The target is the CBM20 domain of cyclomaltodextrin glucanotransferase from Niallia circulans.

Target sequence: VLSGDQVSVRFVVNNATTALGQNVYLTGSVSELGNWDPAKAIGPMYNQVVYQYPNWYYDVSVPAGKTIEFKFLKKQGSTVTWEGGSNHTFTAPSSGTATINVNWQP

Starting antibody Fv, numbered sequentially along each chain: VH: QVQLVQSGAEVKKPGASVKVSCKASGYTFTDYYINWMRQAPGQGLEWMGWIDAREDKTKYADKFQGRVTFTLDTSISTAYMELSRLRSDDTAVYYCARPAQNYGISVYWGQGTLVTVSS VL: DVVMTQSPLSLPVTLGQPASISCRSSQSLANKGGISFLHWYLQKPGQSPQLLIYKASDRASGVPDRFSGSGSGTDFTLKISRVEAEDVGVYYCMQTLTSTQTFGQGTKLEIK

Predicted complex (target, then binder):
Amino acid sequence: VLSGDQVSVRFVVNNATTALGQNVYLTGSVSELGNWDPAKAIGPMYNQVVYQYPNWYYDVSVPAGKTIEFKFLKKQGSTVTWEGGSNHTFTAPSSGTATINVNWQP
Amino acid sequence: QVQLVQSGAEVKKPGASVKVSCKASGYTFTDYYINWMRQAPGQGLEWMGWIDAREDKTKYADKFQGRVTFTLDTSISTAYMELSRLRSDDTAVYYCARPAQNYGISVYWGQGTLVTVSS
Amino acid sequence: DVVMTQSPLSLPVTLGQPASISCRSSQSLANKGGISFLHWYLQKPGQSPQLLIYKASDRASGVPDRFSGSGSGTDFTLKISRVEAEDVGVYYCMQTLTSTQTFGQGTKLEIK
Repeated sequence: VLSGDQVSVRFVVNNATTALGQNVYLTGSVSELGNWDPAKAIGPMYNQVVYQYPNWYYDVSVPAGKTIEFKFLKKQGSTVTWEGGSNHTFTAPSSGTATINVNWQP
Repeated sequence: QVQLVQSGAEVKKPGASVKVSCKASGYTFTDYYINWMRQAPGQGLEWMGWIDAREDKTKYADKFQGRVTFTLDTSISTAYMELSRLRSDDTAVYYCARPAQNYGISVYWGQGTLVTVSS
Repeated sequence: DVVMTQSPLSLPVTLGQPASISCRSSQSLANKGGISFLHWYLQKPGQSPQLLIYKASDRASGVPDRFSGSGSGTDFTLKISRVEAEDVGVYYCMQTLTSTQTFGQGTKLEIK
């Protein structure tokens, strides 16, 4: 775990439809997001109180000021389905919190 | 192999309290909320509420507000429902259930716990 | 709270014949994306409820294709194309659109 210089980011992915028992996960270019390893992806993401299905969220502490690439994936048992398209990219703020809101790319 | 195993049947007198346990296995307990329902003999299913450790929230159906308490013991993966000031019309089978994660749909149900309230 | 109304409440059916159960909600169960948060459960005698249909029309794993769901908005239907003896039990519709989850009254299906 990195000390200091971490900020809380809420990752939101919209329109990520799933089969029953299939959940959405998040991974990306930093260790806090599992360094692109599906086995270490962050999740299952949440969708009960703050966002309703098919929108999903998860709050992660990431390095402040860091430019981060990330992508979502769906898992059901051992089956992994990656989000299509290009990686999402953002730069974390230097302090405070942020919310990143993107759409699932088929 | 998600399983929810509930505590055994209880017989209580009016005015007492009952605490039903629901021990979960086969998944990471804090990743999913627990629903509680009941079913009086010969009657339909009635939602009592849910408890969600992920978002640190609890919701109670209005009918039970003030008499029911949901708690969790995450060290033993167990949810509890306590109903106080019992009346004879609280006689029912009580169920815990876990959702599939998407849509909030309860898919995994405990076996049920009969609570009988009689004088 | 969303009120869920089922009809009929009692449904005697001849073995091998079709059956149909209606569920009406007091408000639309669709979200902005058109997803219906209406689900059907079967409770067989002496058992815990089991999920049959979710999102109005999708069958849960292991549910025979003689079960089908349809509908949108406030009006939903569960159909059984040919009733078998194992279909006996009480059918519930249930909504999860709101944080307060509500069931219909139940429809008791019996073989006559």

All structures and effects on binding here are computed, not measured, and reflect how a structure prediction model judges the interface.

## Step 1: The three VH loops

VH D31F/E55I/A100S gives a large predicted loss. In the starting design, VH D31 rests on target P44, VH E55 hydrogen-bonds to target Y57, and VH A100 lies against target L20. The variant cannot be placed reliably on the target, so no single replacement can be blamed. The start remains the working design.

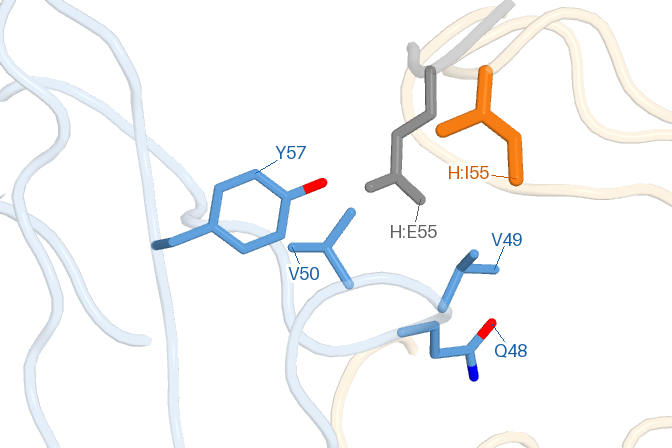
VH E55I is shown near target Q48, V49 and Y57, with the old side chain gray, the new one orange and target residues blue. Dashes in these pictures mark polar contacts in a single prediction; the text counts only contacts that most of the models share.

## Step 2: Both CDR3 loops

VH Q101N with VL Q101L leaves predicted binding about level, and neither is kept. The shorter VH amide retains the hydrogen bond to the target M45 backbone and trades packing against N23 and P44 for hydrogen bonds with N23 and N47. VL L101 gives up a marginal contact with target Q48. Bonds lost elsewhere, to target T18 and L20, may offset the new ones.

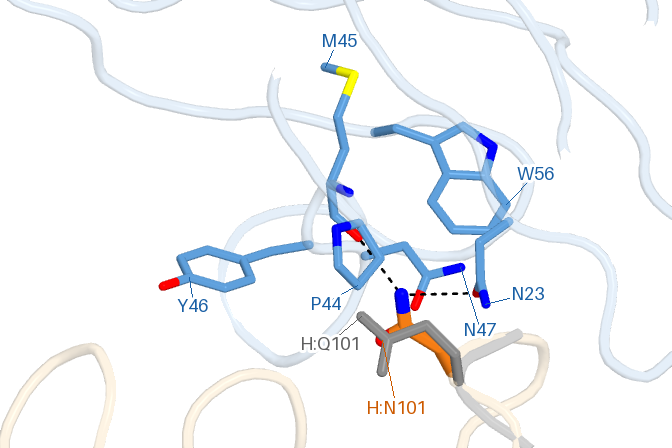
VH Q101N is shown with target N23, P44, M45 and N47.

## Step 3: CDR-H2 and CDR-H3

VH R54M/N102V is predicted to be neutral and is set aside. VH M54 keeps the contact with target Y46 and adds Y58. Valine cannot make the side-chain hydrogen bonds of VH N102 to target T18 and A19, but it fits against Y53 and W56. Nonpolar contact appears to compensate for lost polar contact.

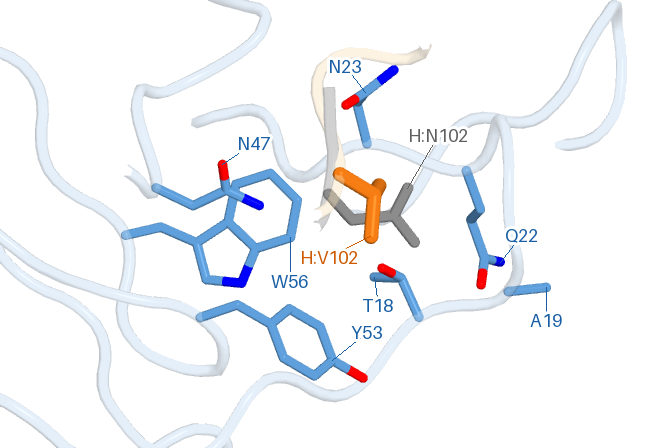
VH N102V is shown among target T18, A19, Y53 and W56.

## Step 4: Around target Q48 and V49

Combining VH Y33T/K57I with VL Q101T brings no clear predicted change, so the working design stands. VH T33 hydrogen-bonds to target Q48 where the tyrosine had packed, and VH I57 meets target V49 as the lysine did. VL T101 makes no lasting contact. These positions seem to tolerate quite different side chains.

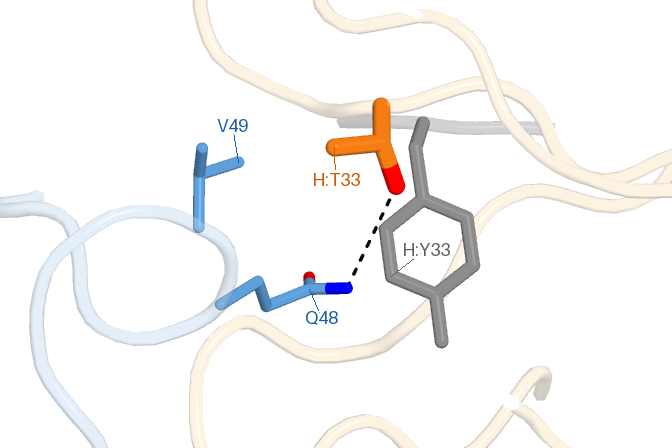
VH Y33T is shown beside target Q48 and V49.

## Step 5: Two smaller side chains

Neither a predicted gain nor a loss follows from VH N102A with VL L97T, and both are dropped. Like valine, VH A102 lies against target Y53 and W56 without the asparagine's hydrogen bonds. VL T97 only grazes target Q52, to which the leucine's backbone had bonded. In this background, those bonds look dispensable.

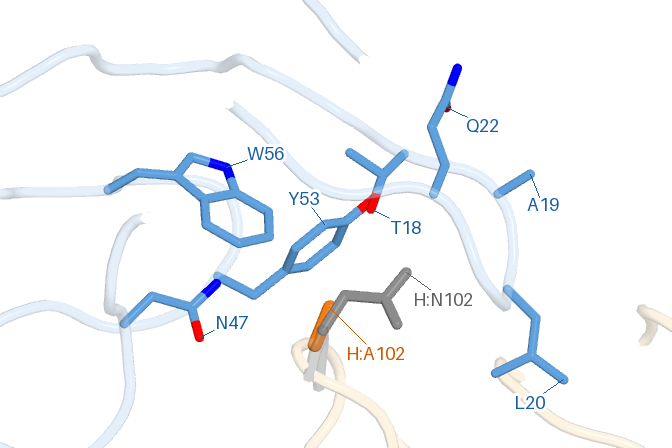
VH N102A is shown with target T18, A19, Y53 and W56.

## Step 6: VH positions 55 and 104

VH E55D/G104F produces a large predicted gain and becomes the working design. The shorter acid in CDR-H2 shifts its hydrogen bond and packing from target Y57 to Y46. In CDR-H3, phenylalanine covers target Q48, which glycine hardly reached. New hydrogen bonds also join VH R54 to target M45, VH N102 to target G21, and VL T96 to target Q48. The ring plausibly fills a gap, although this step cannot separate the two replacements.

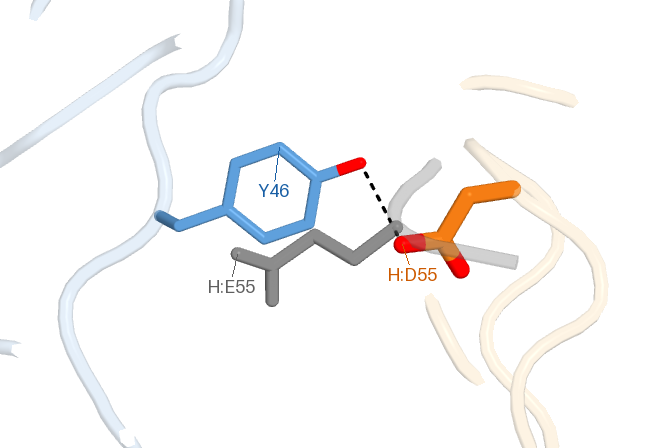
VH E55D is shown beside target Y46, with the old binder laid onto the new pose.

## Step 7: CDR-H2 and CDR-L1

Pairing VH R54Q with VL F37L causes a large predicted loss, and the pair is discarded. In the working design, VH R54 bonds to the backbone of target P44 and M45, while VL F37 lies against target Y53. The variant has no dependable pose. Since methionine at VH 54 is tolerated in step 3, in an earlier background, the missing arginine is not necessarily the cause.

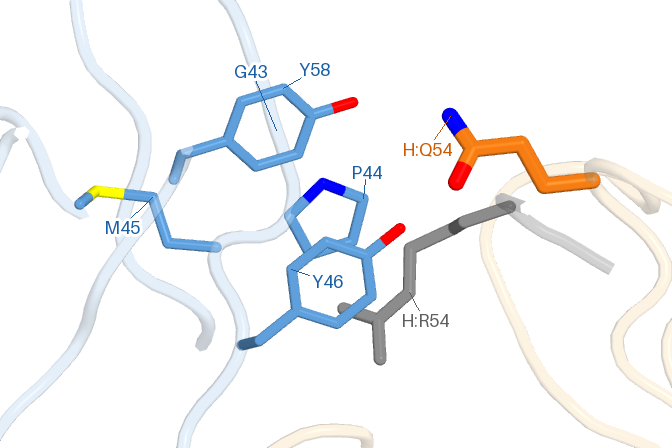
VH R54Q is shown near target P44, M45, Y46 and Y58.

## Step 8: CDR-H3 and CDR-L3

VH Q101T with VL S99E yields a predicted loss and is not kept. VH T101 settles against target G21, Q22 and N23 but lacks the glutamine's backbone bond to N47, and neighboring VH N102 loses its bonds to target A19 and G21. VL E99 presses on target V49, which serine only brushed. Either a disturbed CDR-H3 or a charge beside nonpolar valine could be responsible.

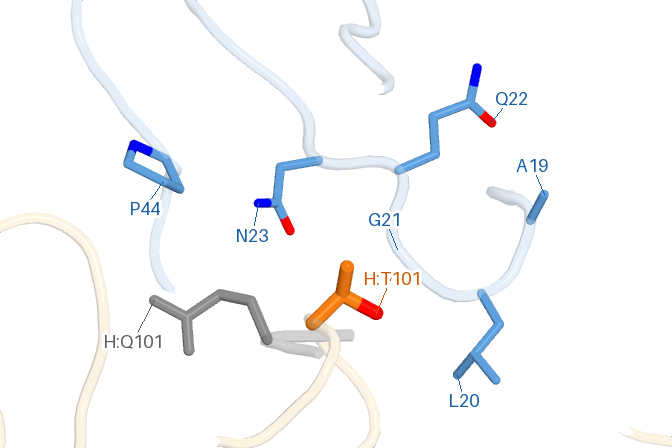
VH Q101T is shown with target G21, Q22 and N23.

## Step 9: VH position 52

VH D52I alone gives a probable predicted loss, so aspartate stays. Isoleucine makes fuller contact with target Y46, but VH R54 loses both its own contact with that ring and its bonds to target P44 and M45. The branched side chain may displace a more useful neighbor.

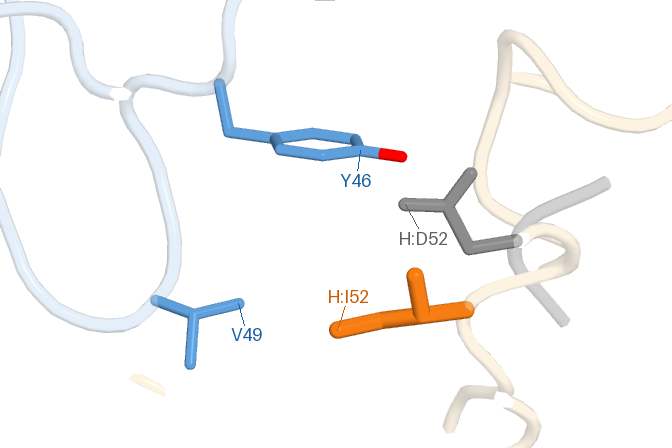
VH D52I is shown beside target Y46 and V49.

## Step 10: VH position 102

A predicted loss follows VH N102M, which is rejected. Methionine touches target T18, L20, Y53 and W56 and bonds to N47 through its backbone, yet it forfeits the asparagine's hydrogen bonds to T18, A19 and G21. Valine and alanine are tolerated earlier without such bonds, so methionine's length may be the trouble, or the bonds may matter more since step 6.

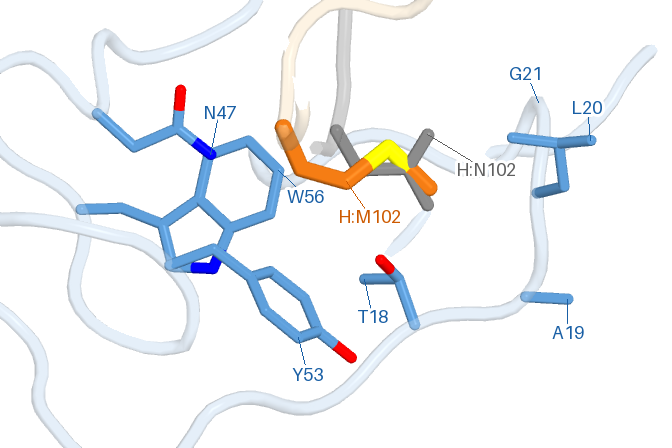
VH N102M is shown among target T18, L20, N47, Y53 and W56.

## Step 11: Three loops across both chains

VH D52I with VL G33N/S99E results in a large predicted loss, leaving the working design unchanged. Each replacement adds contact: VH I52 with target Y46, VL N33 with target Y53 and P54, and VL E99 with target V49. However, VH R54 again loses its bonds to the target backbone, and VH D31 moves from target P44 to Y25 and K75. This suggests that the antibody sits differently, at a cost that outweighs the local additions.

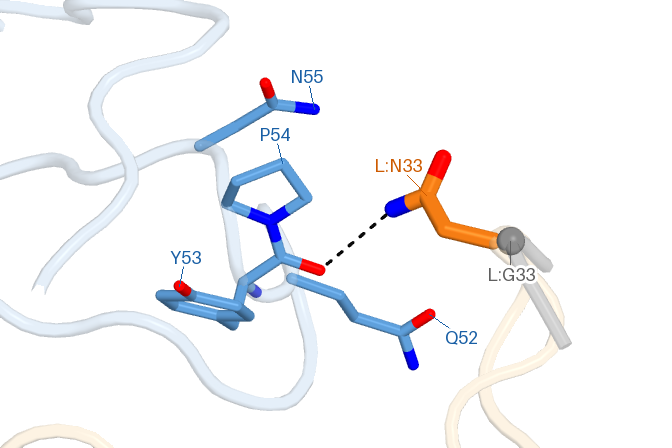
VL G33N is shown near target Y53 and P54, with the old binder laid onto the new pose.

## Step 12: VH positions 53, 99 and 104

VH A53V/P99A/F104G gives a predicted loss and is set aside. VH positions 53 and 99 make no stable target contact before or after, while the return to glycine removes the packing against target Q48. The missing ring is the simplest explanation, although the other replacements could alter loop shape.

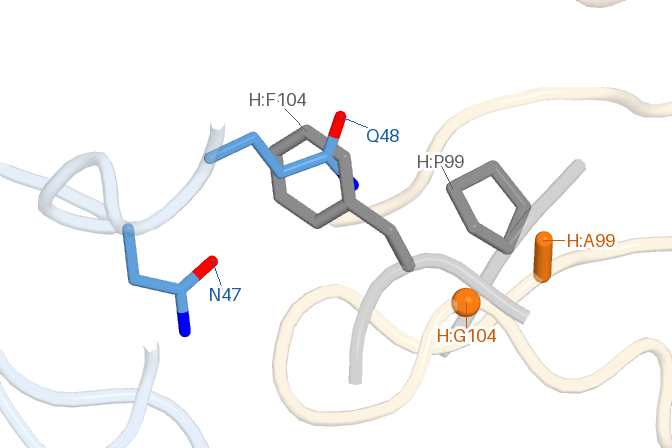
VH F104G and P99A are shown with target N47 and Q48.

## Step 13: VH position 104

On its own, VH F104I brings a predicted loss, so phenylalanine stays. Isoleucine still meets target Q48, but VH N102 and Y103 lose bonds to the backbone of target G21 and T18, respectively. This single replacement suggests that hydrophobic contact is not enough, and that the flat ring helps position the rest of CDR-H3.

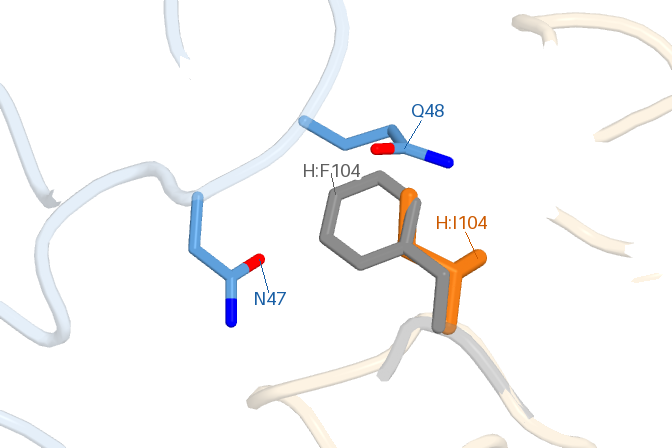
VH F104I is shown beside target N47 and Q48.

## Step 14: Neighbors in CDR-L3

VL T98N/S99E leads to a predicted loss and is dropped. VL N98 keeps the backbone bond to target Q48 and adds a bond to Q52, while VL E99 again lies on target V49. VL T96 loses its bond to target Q48. Every variant carrying this glutamate fares worse, which casts suspicion on it, though it is never tested alone.

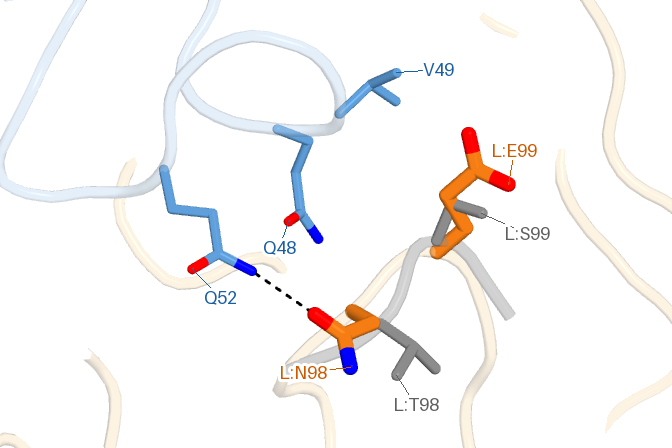
VL T98N/S99E is shown with target Q48, V49 and Q52.

## Step 15: A charge reversal

VH D55R earns a slight predicted gain and enters the working design. The longer arginine keeps the contacts with target Y46 and also hydrogen-bonds to Y57. VH Y33 and D52 now engage target Y46 too, while bonds to target M45 and T18 are lost elsewhere. Because both charges are accommodated, reach and hydrogen bonding probably matter more here than the sign of the charge.

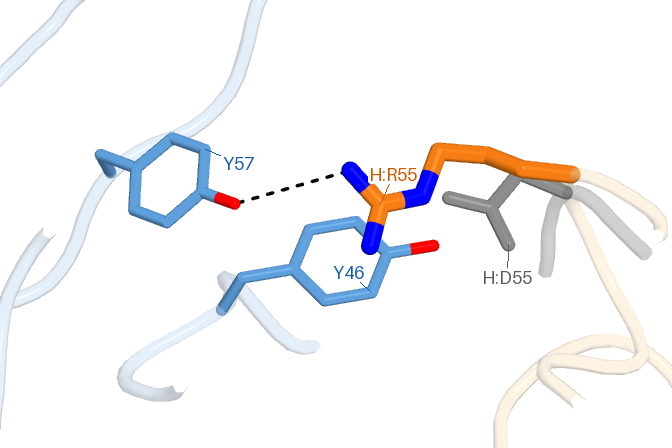
VH D55R is shown beside target Y46 and Y57.

## Step 16: CDR-H2 and CDR-L3

With VH R55D and VL T98N, predicted binding is essentially unchanged, and the working design keeps its arginine. The aspartate only skims target Y46, but the bonds to target M45 and T18 return. VL N98 comes just within reach of target Q48 and Q52, where threonine had no stable contact. The even result fits the small margin in step 15.

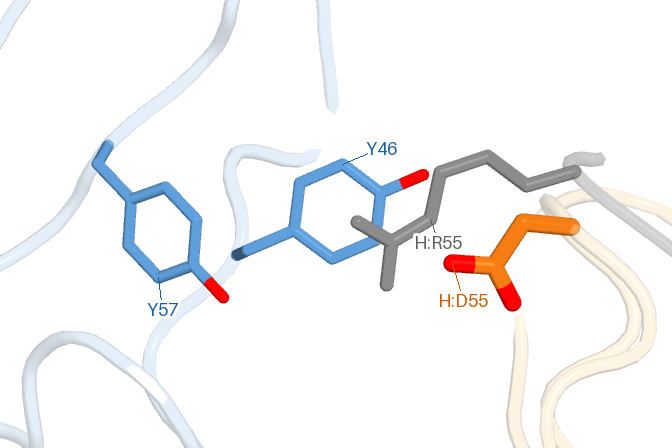
VH R55D is shown with target Y46 and Y57.

## Step 17: Three polar replacements

VH A100S with VL G33N/T98N delivers a predicted gain, and all three join the working design. VL N33 rests on target P54, a contact glycine lacked. VH S100 stays marginal at target L20, and VL N98 lightly touches target Q52. The unchanged VL S99 now hydrogen-bonds to target Q48 and the V49 backbone, although VL L97 loses its bond to target Q52. Better seating of VL is a plausible cause, but no replacement can take sole credit.

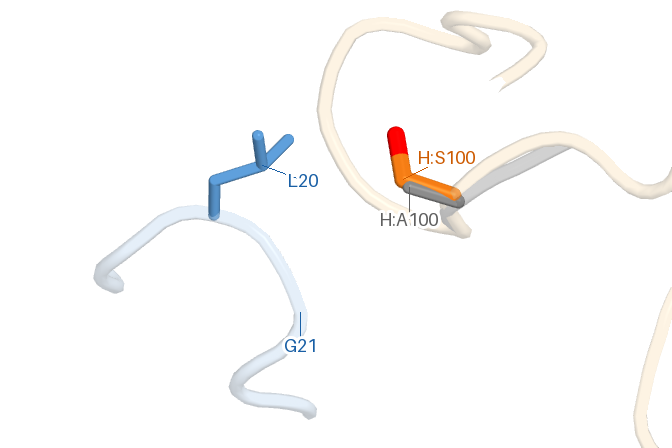
VH A100S is shown near target L20 and G21.

## Step 18: Around target P44

VH D31I/Q101N incurs a large predicted loss and is discarded. VH I31 meets target P44 as aspartate did. VH N101 gains a backbone bond to target N47 but gives up the glutamine's contacts with P44, M45 and W56. VH Y32 and R54 also lose bonds to target N23 and G43, respectively. VH Q101N is tolerated in step 2, so the cause may be the newer background or the hydrophobic residue at VH 31, a feature shared with step 1.

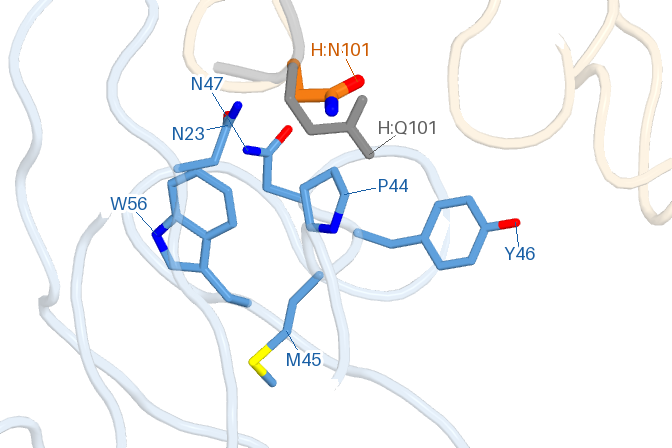
VH Q101N is shown among target P44, M45, N47 and W56.

## What the target wants

The best design is that of step 17, a large predicted gain over the start with a confidently modelled interface. It carries VH E55R/A100S/G104F and VL G33N/T98N.

Final sequence: VH: QVQLVQSGAEVKKPGASVKVSCKASGYTFTDYYINWMRQAPGQGLEWMGWIDARRDKTKYADKFQGRVTFTLDTSISTAYMELSRLRSDDTAVYYCARPSQNYFISVYWGQGTLVTVSS VL: DVVMTQSPLSLPVTLGQPASISCRSSQSLANKNGISFLHWYLQKPGQSPQLLIYKASDRASGVPDRFSGSGSGTDFTLKISRVEAEDVGVYYCMQTLNSTQTFGQGTKLEIK

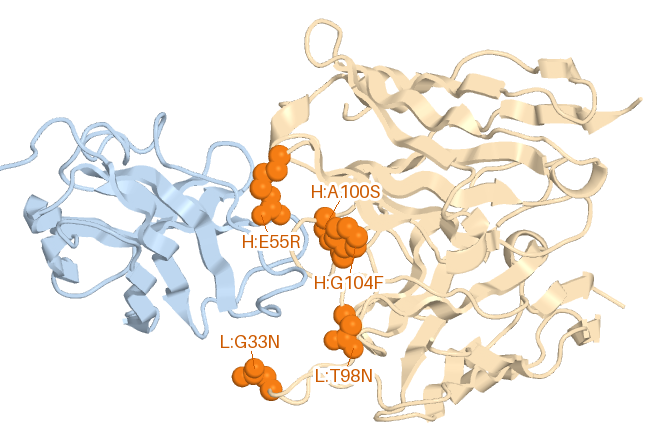
The final complex is shown with the target pale blue, the binder pale orange and side chains that differ from the start as orange spheres.

The predictions favor an interface built around CDR-H3. The clearest preference is for phenylalanine at VH 104, against target Q48. Beside it, VH Q101 spans target P44, M45 and W56, the compact VH N102 bonds to the target loop from T18 to G21, and VH Y103 pairs with target Y53.

In CDR-H2, they favor hydrogen-bonding side chains around target Y46: aspartate at VH 52, arginine at VH 54 reaching the target backbone, and, by a small margin, arginine at VH 55. On the VL side, the favored design places asparagine at 33 against target P54 and a small serine at 99 beside target Q48 and V49, while VL I35 and Y54 cover target Y53 and L20, respectively.

Single replacements argue against isoleucine at VH 104, methionine at VH 102 and probably isoleucine at VH 52. Combinations warn, less directly, against glutamate at VL 99, bulky hydrophobic residues at VH 31, and VH R54Q together with VL F37L. Added contact at one position often comes with a predicted loss when its neighbors give up their hydrogen bonds.